# A minibinder for an AraC-type transcriptional regulator

The target is a transcriptional regulator with an AraC-type DNA-binding domain, from Pseudomonadota.

Target sequence, possibly a single domain of the protein: SNAGSQPKLTEAVSLMEANIEEPLSTDDIAYYVGVSRRQLERLFKQYLGTVPSKYYLELRLNRARQLLQQTSKSIVQIGLACGFSSGPHFSSTYRNHFNITPREERAQRAQPG

Starting binder sequence: MSRREREKLIEMYEKLLAQYERVKARRRARAAAGGSSPELAEDDEMIALIYEFLQETARLLAQ

Co-folded model of the target and the binder:
């Protein structure tokens, strides 16, 4: 992560990376790293330019992209593995971030012989 | 598949059915109220997407 100069921010990012399938709430992350929610939000805004929930979503979307490119798991299974409980929400959120849908991503990269 | 994965798929299927019915109802209401072509097309796209996820989720549950 890019949070190396701030130990609590580094801890929070590491915790997110370790909890992709079962995402933690912002309150839980703050509790586990030992800061208030407000302090955690301030650290993310100051050093990463975003809010914890958006950063976490992006981590989960990046993991989903890796799975789409590297496995034959169904799009439904990948969404679940990345903590999405709604297939359509996963698809639209993925498209908003990467400019292609999960189906399109798979068609471009995971086409087998 | 694991029992936990099957439970998550069942929950997803139930939520998808509820969403499917809600968006179809919204589409009907918008059409009856003279909704714009882009609004109706957006609803049609969402309905088709939800349907695809319903089919895939059902397929996985049937394994």
């Amino acid at each position: 992560s890019n949070a190396g100069s701030q130990p609590k921010l580094t801890e929070a990012v590491s915790l997110m990376e370790a909890n992709i399938e079962e995402p933690l709430s912002t309150d839980d992350i703050a509790y586990y790293v030992g800061v208030s929610r407000r302090q955690l939000e301030r650290l993310f805004k100051q050093y990463l330019g975003t809010v914890p929930s958006k950063y976490y979503l992006e981590l989960r979307l990046n993991r989903a992209r890796q799975l789409l490119q590297q496995t034959s798991k169904s799009i439904v299974q990948i969404g679940l593995a990345c903590g999405f409980s709604s297939g359509p929400h996963f698809s639209s959120t993925y498209r908003n971030h990467f400019n292609i849908t999960p189906r399109e991503e798979r068609a471009q990269r995971a086409q087998p012989g | 598949m694991s029992r936990r994965e099957r439970e998550k798929l069942i929950e997803m299927y139930e939520k998808l059915l509820a969403q499917y019915e809600r968006v179809k109802a919204r589409r009907r209401a918008r059409a009856a109220a003279g909704g714009s072509s882009p609004e109706l097309a957006e609803d049609d796209e969402m309905i088709a997407l939800i349907y695809e996820f319903l089919q895939e989720t059902a397929r996985l549950l049937a394994q």

All structures and outcomes here are computed predictions, with no measured affinities behind them.

## The periphery and the charged contacts

The first design changes G to S at position 34 of the binder, and predicted binding is unchanged. Neither residue makes a lasting contact with the target from this loop position. The starting sequence remains the parent, meaning the best design so far, on which each new one is built.

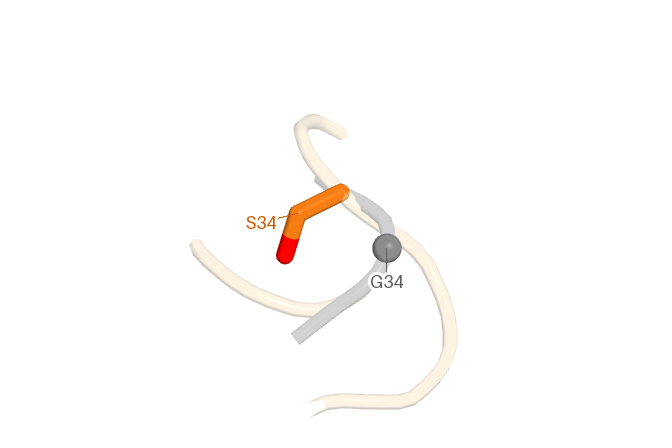
G to S at position 34, with the old side chain in gray and the new in orange; target residues, blue in close-ups, are too distant to appear. The close-ups each come from a single predicted structure, whose polar contacts are dashed; the text follows the consensus of the predictions, so the two can differ.

Changing R to Q at position 22, in helix 1, is predicted to be harmless. The substitution removes a positive charge, but neither side chain engages the target consistently. With nothing gained, the parent stays.

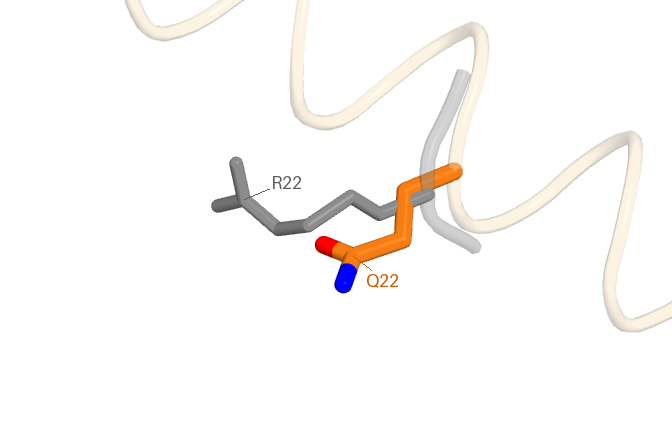
R to Q at position 22, with no target residue near enough to draw.

The next design combines E to F at position 5, L to N at position 9 and L to E at position 49. It ranks far lower and is dropped. In the parent, E5 hydrogen-bonds to target Q77, L9 rests on target L80, and L49 in helix 2 covers target P88. The variant cannot be placed reliably on the target. Putting polar groups against nonpolar surfaces is a plausible cost, though no single substitution can be blamed.

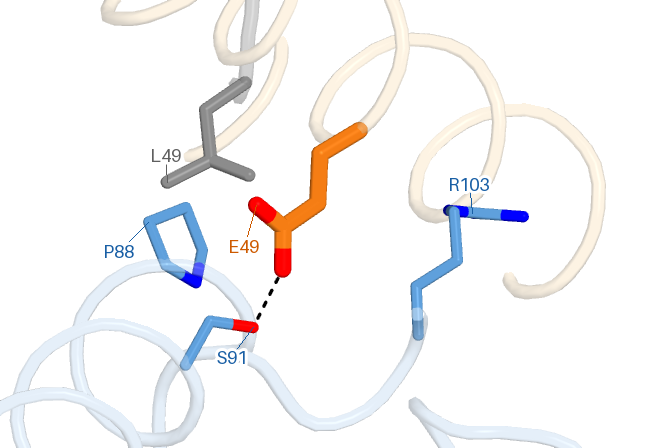
L to E at position 49, with target P88, S91 and R103.

With K to R at position 8, predicted affinity decreases. From helix 1, the lysine forms salt bridges with target E21 and E22 and lies against target L80. Arginine keeps the E21 bridge and the L80 contact and hydrogen-bonds to the backbone of both residues, but it loses E22. Pairing with both acidic side chains may matter more than the added hydrogen bonds, and K8 stays.

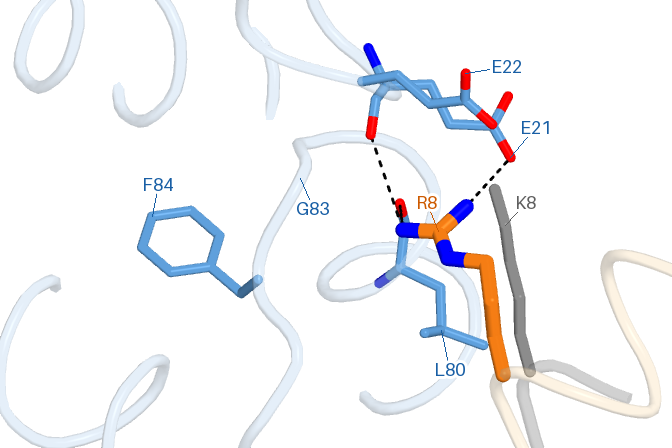
K to R at position 8, with target E21, E22 and L80.

Substituting E to D at position 56, in helix 2, is predicted to be tolerated. Glutamate lies against target S74 and V76, whereas the shorter aspartate forms a salt bridge with target R103. The exchange appears about even and is not carried forward.

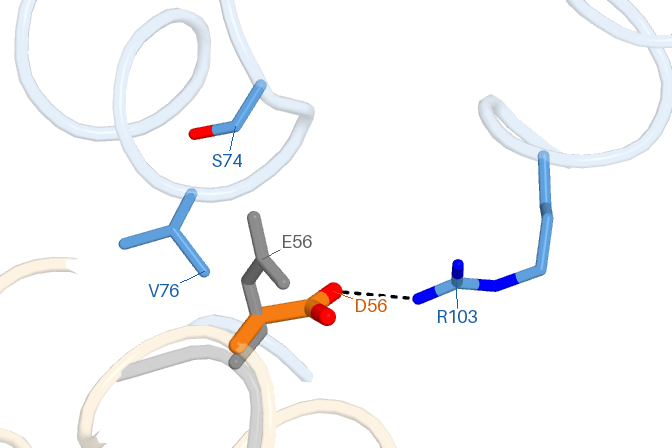
E to D at position 56, with target S74, V76 and R103.

## The helical faces opposite target V76, L80 and P88

Together, R to H at position 4, T to F at position 57 and L to Y at position 60 are predicted to be very damaging. The parent's R4 pairs with target E22, its T57 grazes target V76, and its L60 sits against target V76 and Q77. No dependable bound arrangement emerges for the variant, which is set aside. The mostly neutral histidine may give up the salt bridge, and the new rings in helix 2 may crowd the target.

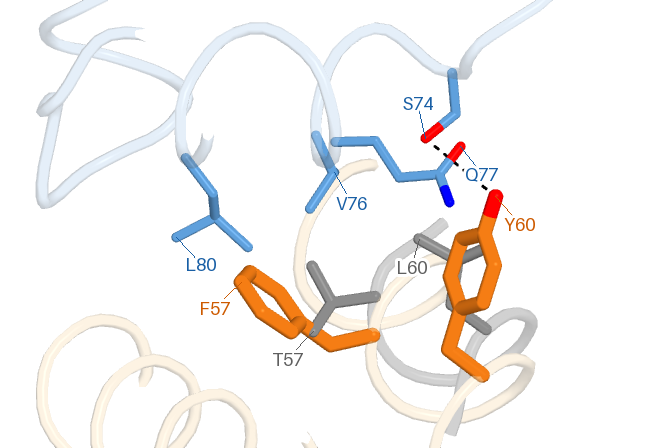
L to Y at position 60 and T to F at position 57, with target S74, V76, Q77 and L80.

A design with M to S at position 46 ranks about level with the parent. This helix 2 methionine only brushes target P88, and serine has no persistent contact, so little seems to depend on it. The parent keeps M46.

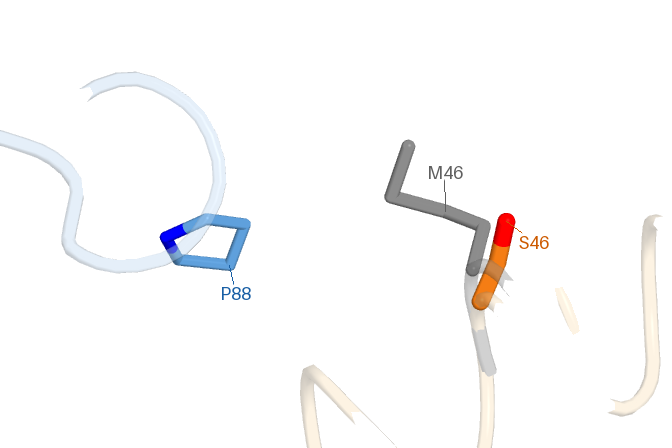
M to S at position 46, with target P88.

When K to P at position 8, L to F at position 16 and F to W at position 53 are combined, predicted binding is sharply reduced. In the parent, K8 bridges target E21 and E22, L16 meets target P88, and F53 nestles among target I75, V76, G87, P88 and S91. The variant's placement is too uncertain to read contacts from. Proline could distort helix 1 and the larger rings might not fit, but these effects cannot be separated. None of the substitutions is kept.

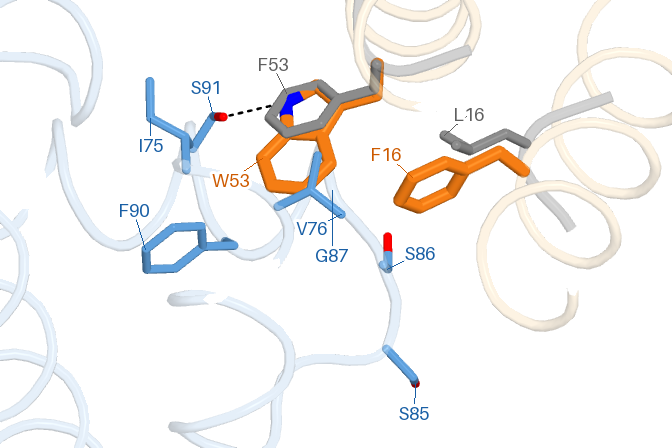
F to W at position 53 and L to F at position 16, with target I75, V76, G87 and S91.

With L to V at position 9, predicted affinity increases greatly. Leucine rests on target L80, while the smaller valine only skims target V76 and L80. The gains appear elsewhere: binder M12 reaches target V76, and binder E56 hydrogen-bonds to the backbone of target I75 and V76. A shorter side chain in helix 1 may let both helices settle more closely. This design becomes the parent.

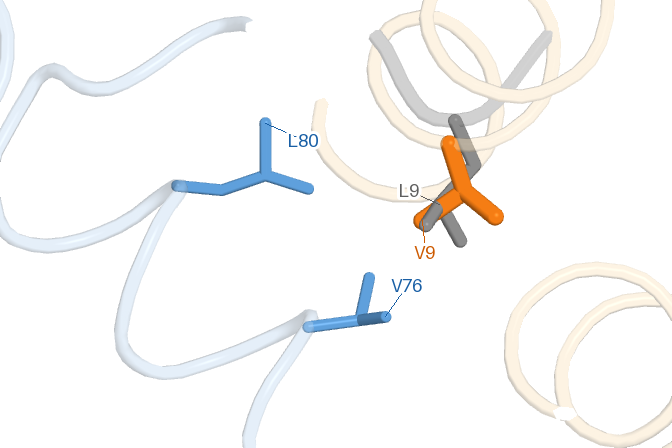
L to V at position 9, with target V76 and L80.

Changing F to L at position 53 is predicted to be very harmful. Leucine still meets target G87 and P88 but no longer reaches I75, V76 or S91. Binder Q19 gains contact with target P88, while binder R4 loses its bridge to target E22. Hydrophobicity alone seems insufficient at a site that a broad, flat ring can span, so F53 stays.

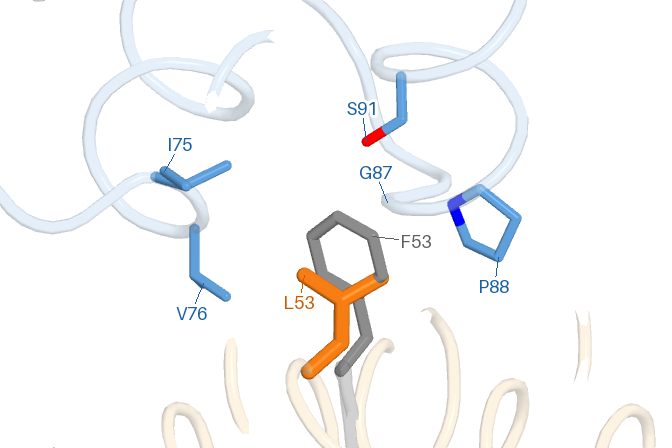
F to L at position 53, with target I75, V76, G87, P88 and S91.

The next design carries R to Y at position 4, E to H at position 5 and L to Q at position 49, and it ranks far lower. Y4 hydrogen-bonds to target E22 in place of a salt bridge, H5 bonds to target E21 instead of Q77, and binder K8 loses its bridge to E21. Q49 keeps target P88 but lacks the parent leucine's contact with target S91. Weaker charge pairing and reduced packing may both contribute, and the parent stands.

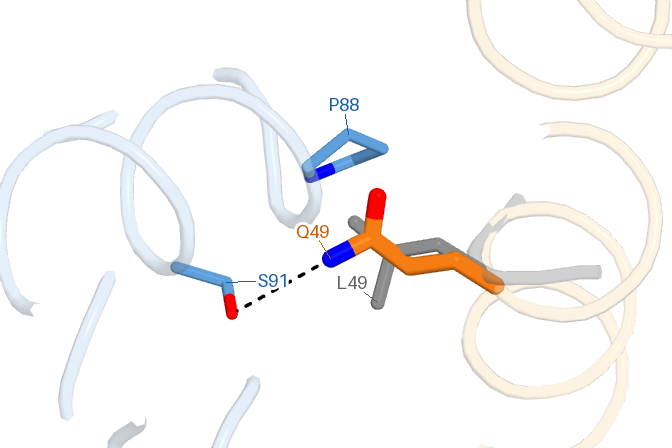
L to Q at position 49, with target P88 and S91.

## Around target I75, S91 and R103

Substituting E to F at position 52 is predicted to be advantageous. The glutamate's salt bridge with target R103 gives way to a ring lying against target I75 and R103. Arginine has a flat charged group and a hydrocarbon stem, so it can partner an aromatic ring as well as an acid. The new packing apparently outweighs both the lost bridge and the loss of binder E56's contacts with target I75 and V76. F52 joins V9 in the parent.

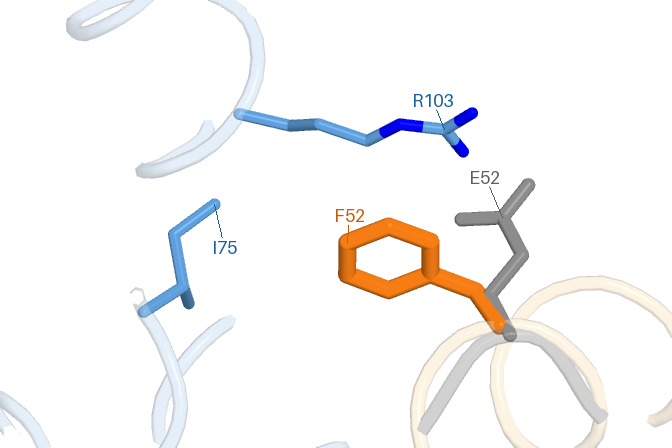
E to F at position 52, with target I75 and R103.

With A to E at position 48, I to V at position 50 and F to Y at position 53, predicted binding is improved. Where alanine has no stable contact, E48 forms a salt bridge with target R103. Position 50 only grazes target P88 either way. Y53 keeps the ring against target I75, V76, G87 and P88 and adds hydrogen bonds to S91 and the G87 backbone, although binder M12 loses target V76. The new polar contacts are plausible contributors, but no substitution is tested alone. All three pass into the parent.

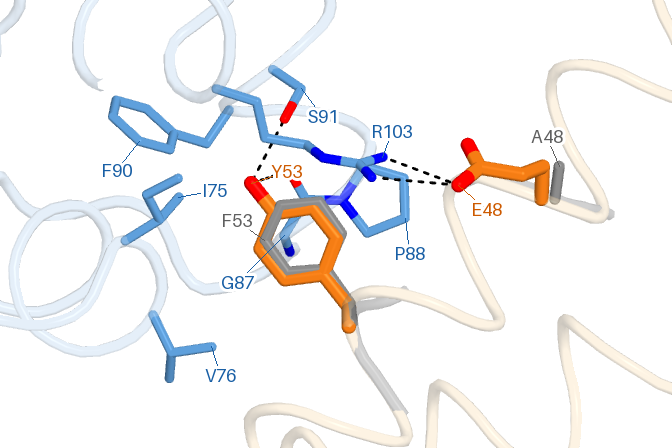
F to Y at position 53 and A to E at position 48, with target I75, V76, G87, P88, S91 and R103.

A design with Y to Q at position 53 ranks far lower. Glutamine preserves the hydrogen bonds to target S91 and the G87 backbone but loses target I75. Binder T57 also leaves target V76, while binder M12 gains target V76, S85 and S86. As with leucine, the missing ring is the likely cost, and hydrogen bonds do not appear to make up for it. Y53 is retained.

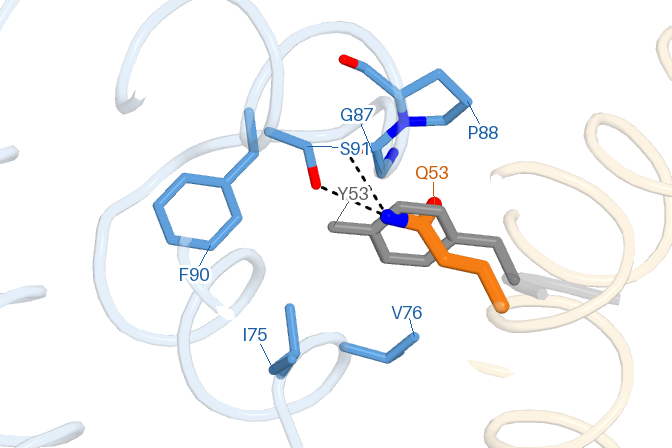
Y to Q at position 53, with target I75, V76, G87, P88 and S91.

## The surface around target V76 and Q77

Combining Q to N at position 19, V to M at position 50 and L to F at position 60 is predicted to be strongly damaging. N19 loses a glancing contact with target P88, M50 stays marginal there, and F60 keeps target Q77 but loses V76. In helix 1, E5 loses its hydrogen bond to target Q77 and K8 its bridges to target E21 and E22. Such distant losses suggest a shift of the whole binder, though its cause is not isolated. The parent is kept.

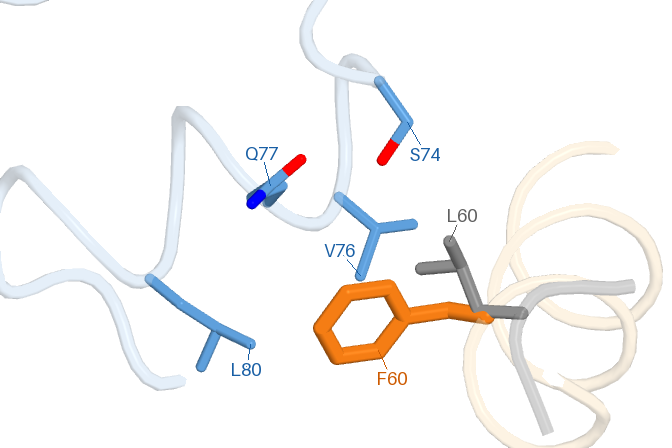
L to F at position 60, with target S74, V76, Q77 and L80.

With V to W at position 9, predicted affinity decreases steeply. Tryptophan presses against target V76, Q77 and L80, where valine makes only light contact. Binder V50 gains target P88, but binder T57 loses target V76. Bulk here may prop the proteins apart, which would also explain why valine outranks leucine. V9 stays.

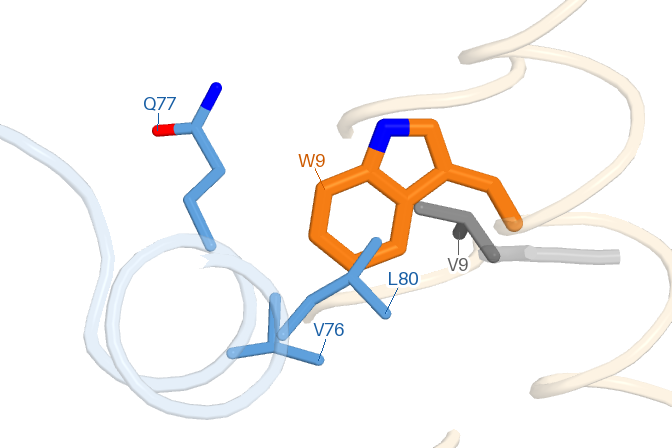
V to W at position 9, with target V76, Q77 and L80.

Changing L to H at position 60 is predicted to be very harmful. Histidine keeps target Q77 but loses V76, as does binder T57, and binder E5 no longer bonds to Q77. New contacts from binder M12 to target S85, and from binder Q19 and V50 to target P88, do not compensate. Leucine, which is retained, probably fits the nonpolar V76 better than a ring does, consistent with the combinations containing Y60 or F60.

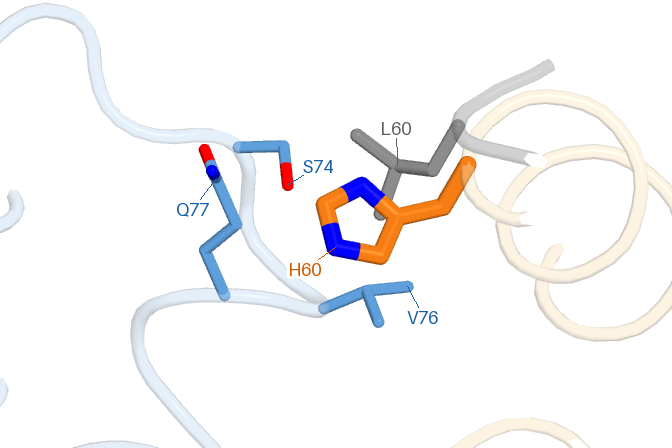
L to H at position 60, with target S74, V76 and Q77.

The next design has V to S at position 9, E to Q at position 48 and Y to F at position 53, and predicted binding is greatly reduced. S9 skims only target L80, Q48 loses the bridge to target R103, and F53 keeps the ring contacts without the hydrogen bonds. Binder T57 and L60 both leave target V76, while binder M12 gains target S85 and S86. Any of the substitutions could contribute, and none is adopted.

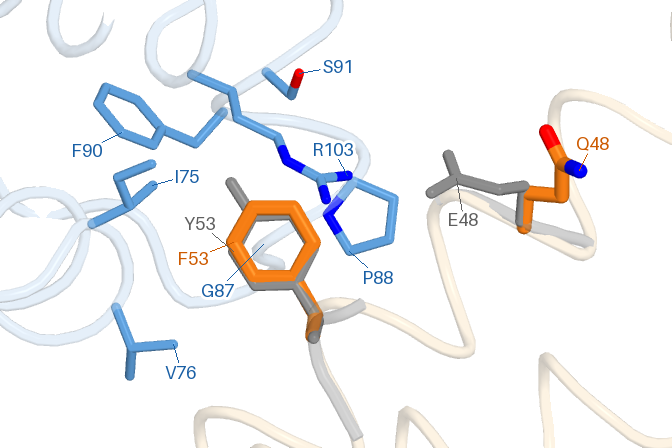
Y to F at position 53 and E to Q at position 48, with target I75, V76, G87, P88, S91 and R103.

## The interface as a whole

The best design ranks far higher than the start and has a confidently predicted interface. It carries L to V at position 9, A to E at position 48, I to V at position 50, E to F at position 52 and F to Y at position 53.

Final binder sequence: MSRREREKVIEMYEKLLAQYERVKARRRARAAAGGSSPELAEDDEMIELVYFYLQETARLLAQ

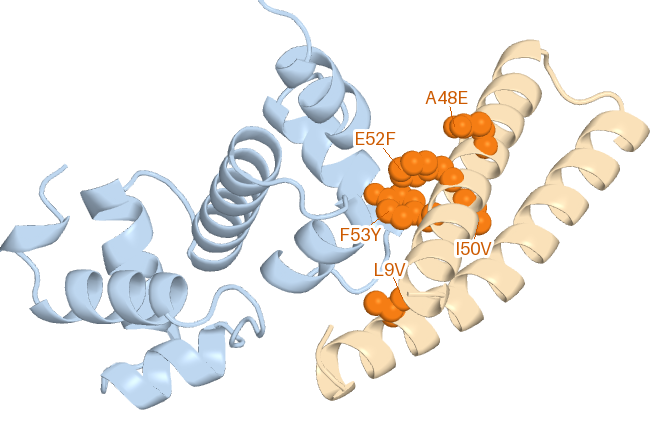
The final complex, with the target in pale blue, the binder in pale orange and side chains that differ from the start as orange spheres.

The predictions favor an aromatic ring at binder position 53, spanning target I75, V76, G87 and P88. Tyrosine also hydrogen-bonds to target G87 and S91, although its advantage over phenylalanine is not isolated. Nearby, they favor F52 against target I75 and R103, with E48 supplying a charge partner for R103 in the best design. Binder L16 and L49 cover target P88, while binder T57 and L60 cover target V76.

In helix 1, the predictions favor a small nonpolar residue, valine, at position 9, and lysine over arginine at position 8, facing target E21 and E22. Binder M12 rests on target L80, and R4 and E5 add polar contacts with target E22 and Q77, though their individual worth is untested. The substitutions tried at binder positions 22, 34, 46 and 56 make little difference. The clearest things to avoid, for predicted binding, are losing the ring at position 53, adding bulk at position 9 and replacing L60 with histidine or, less certainly, another ring.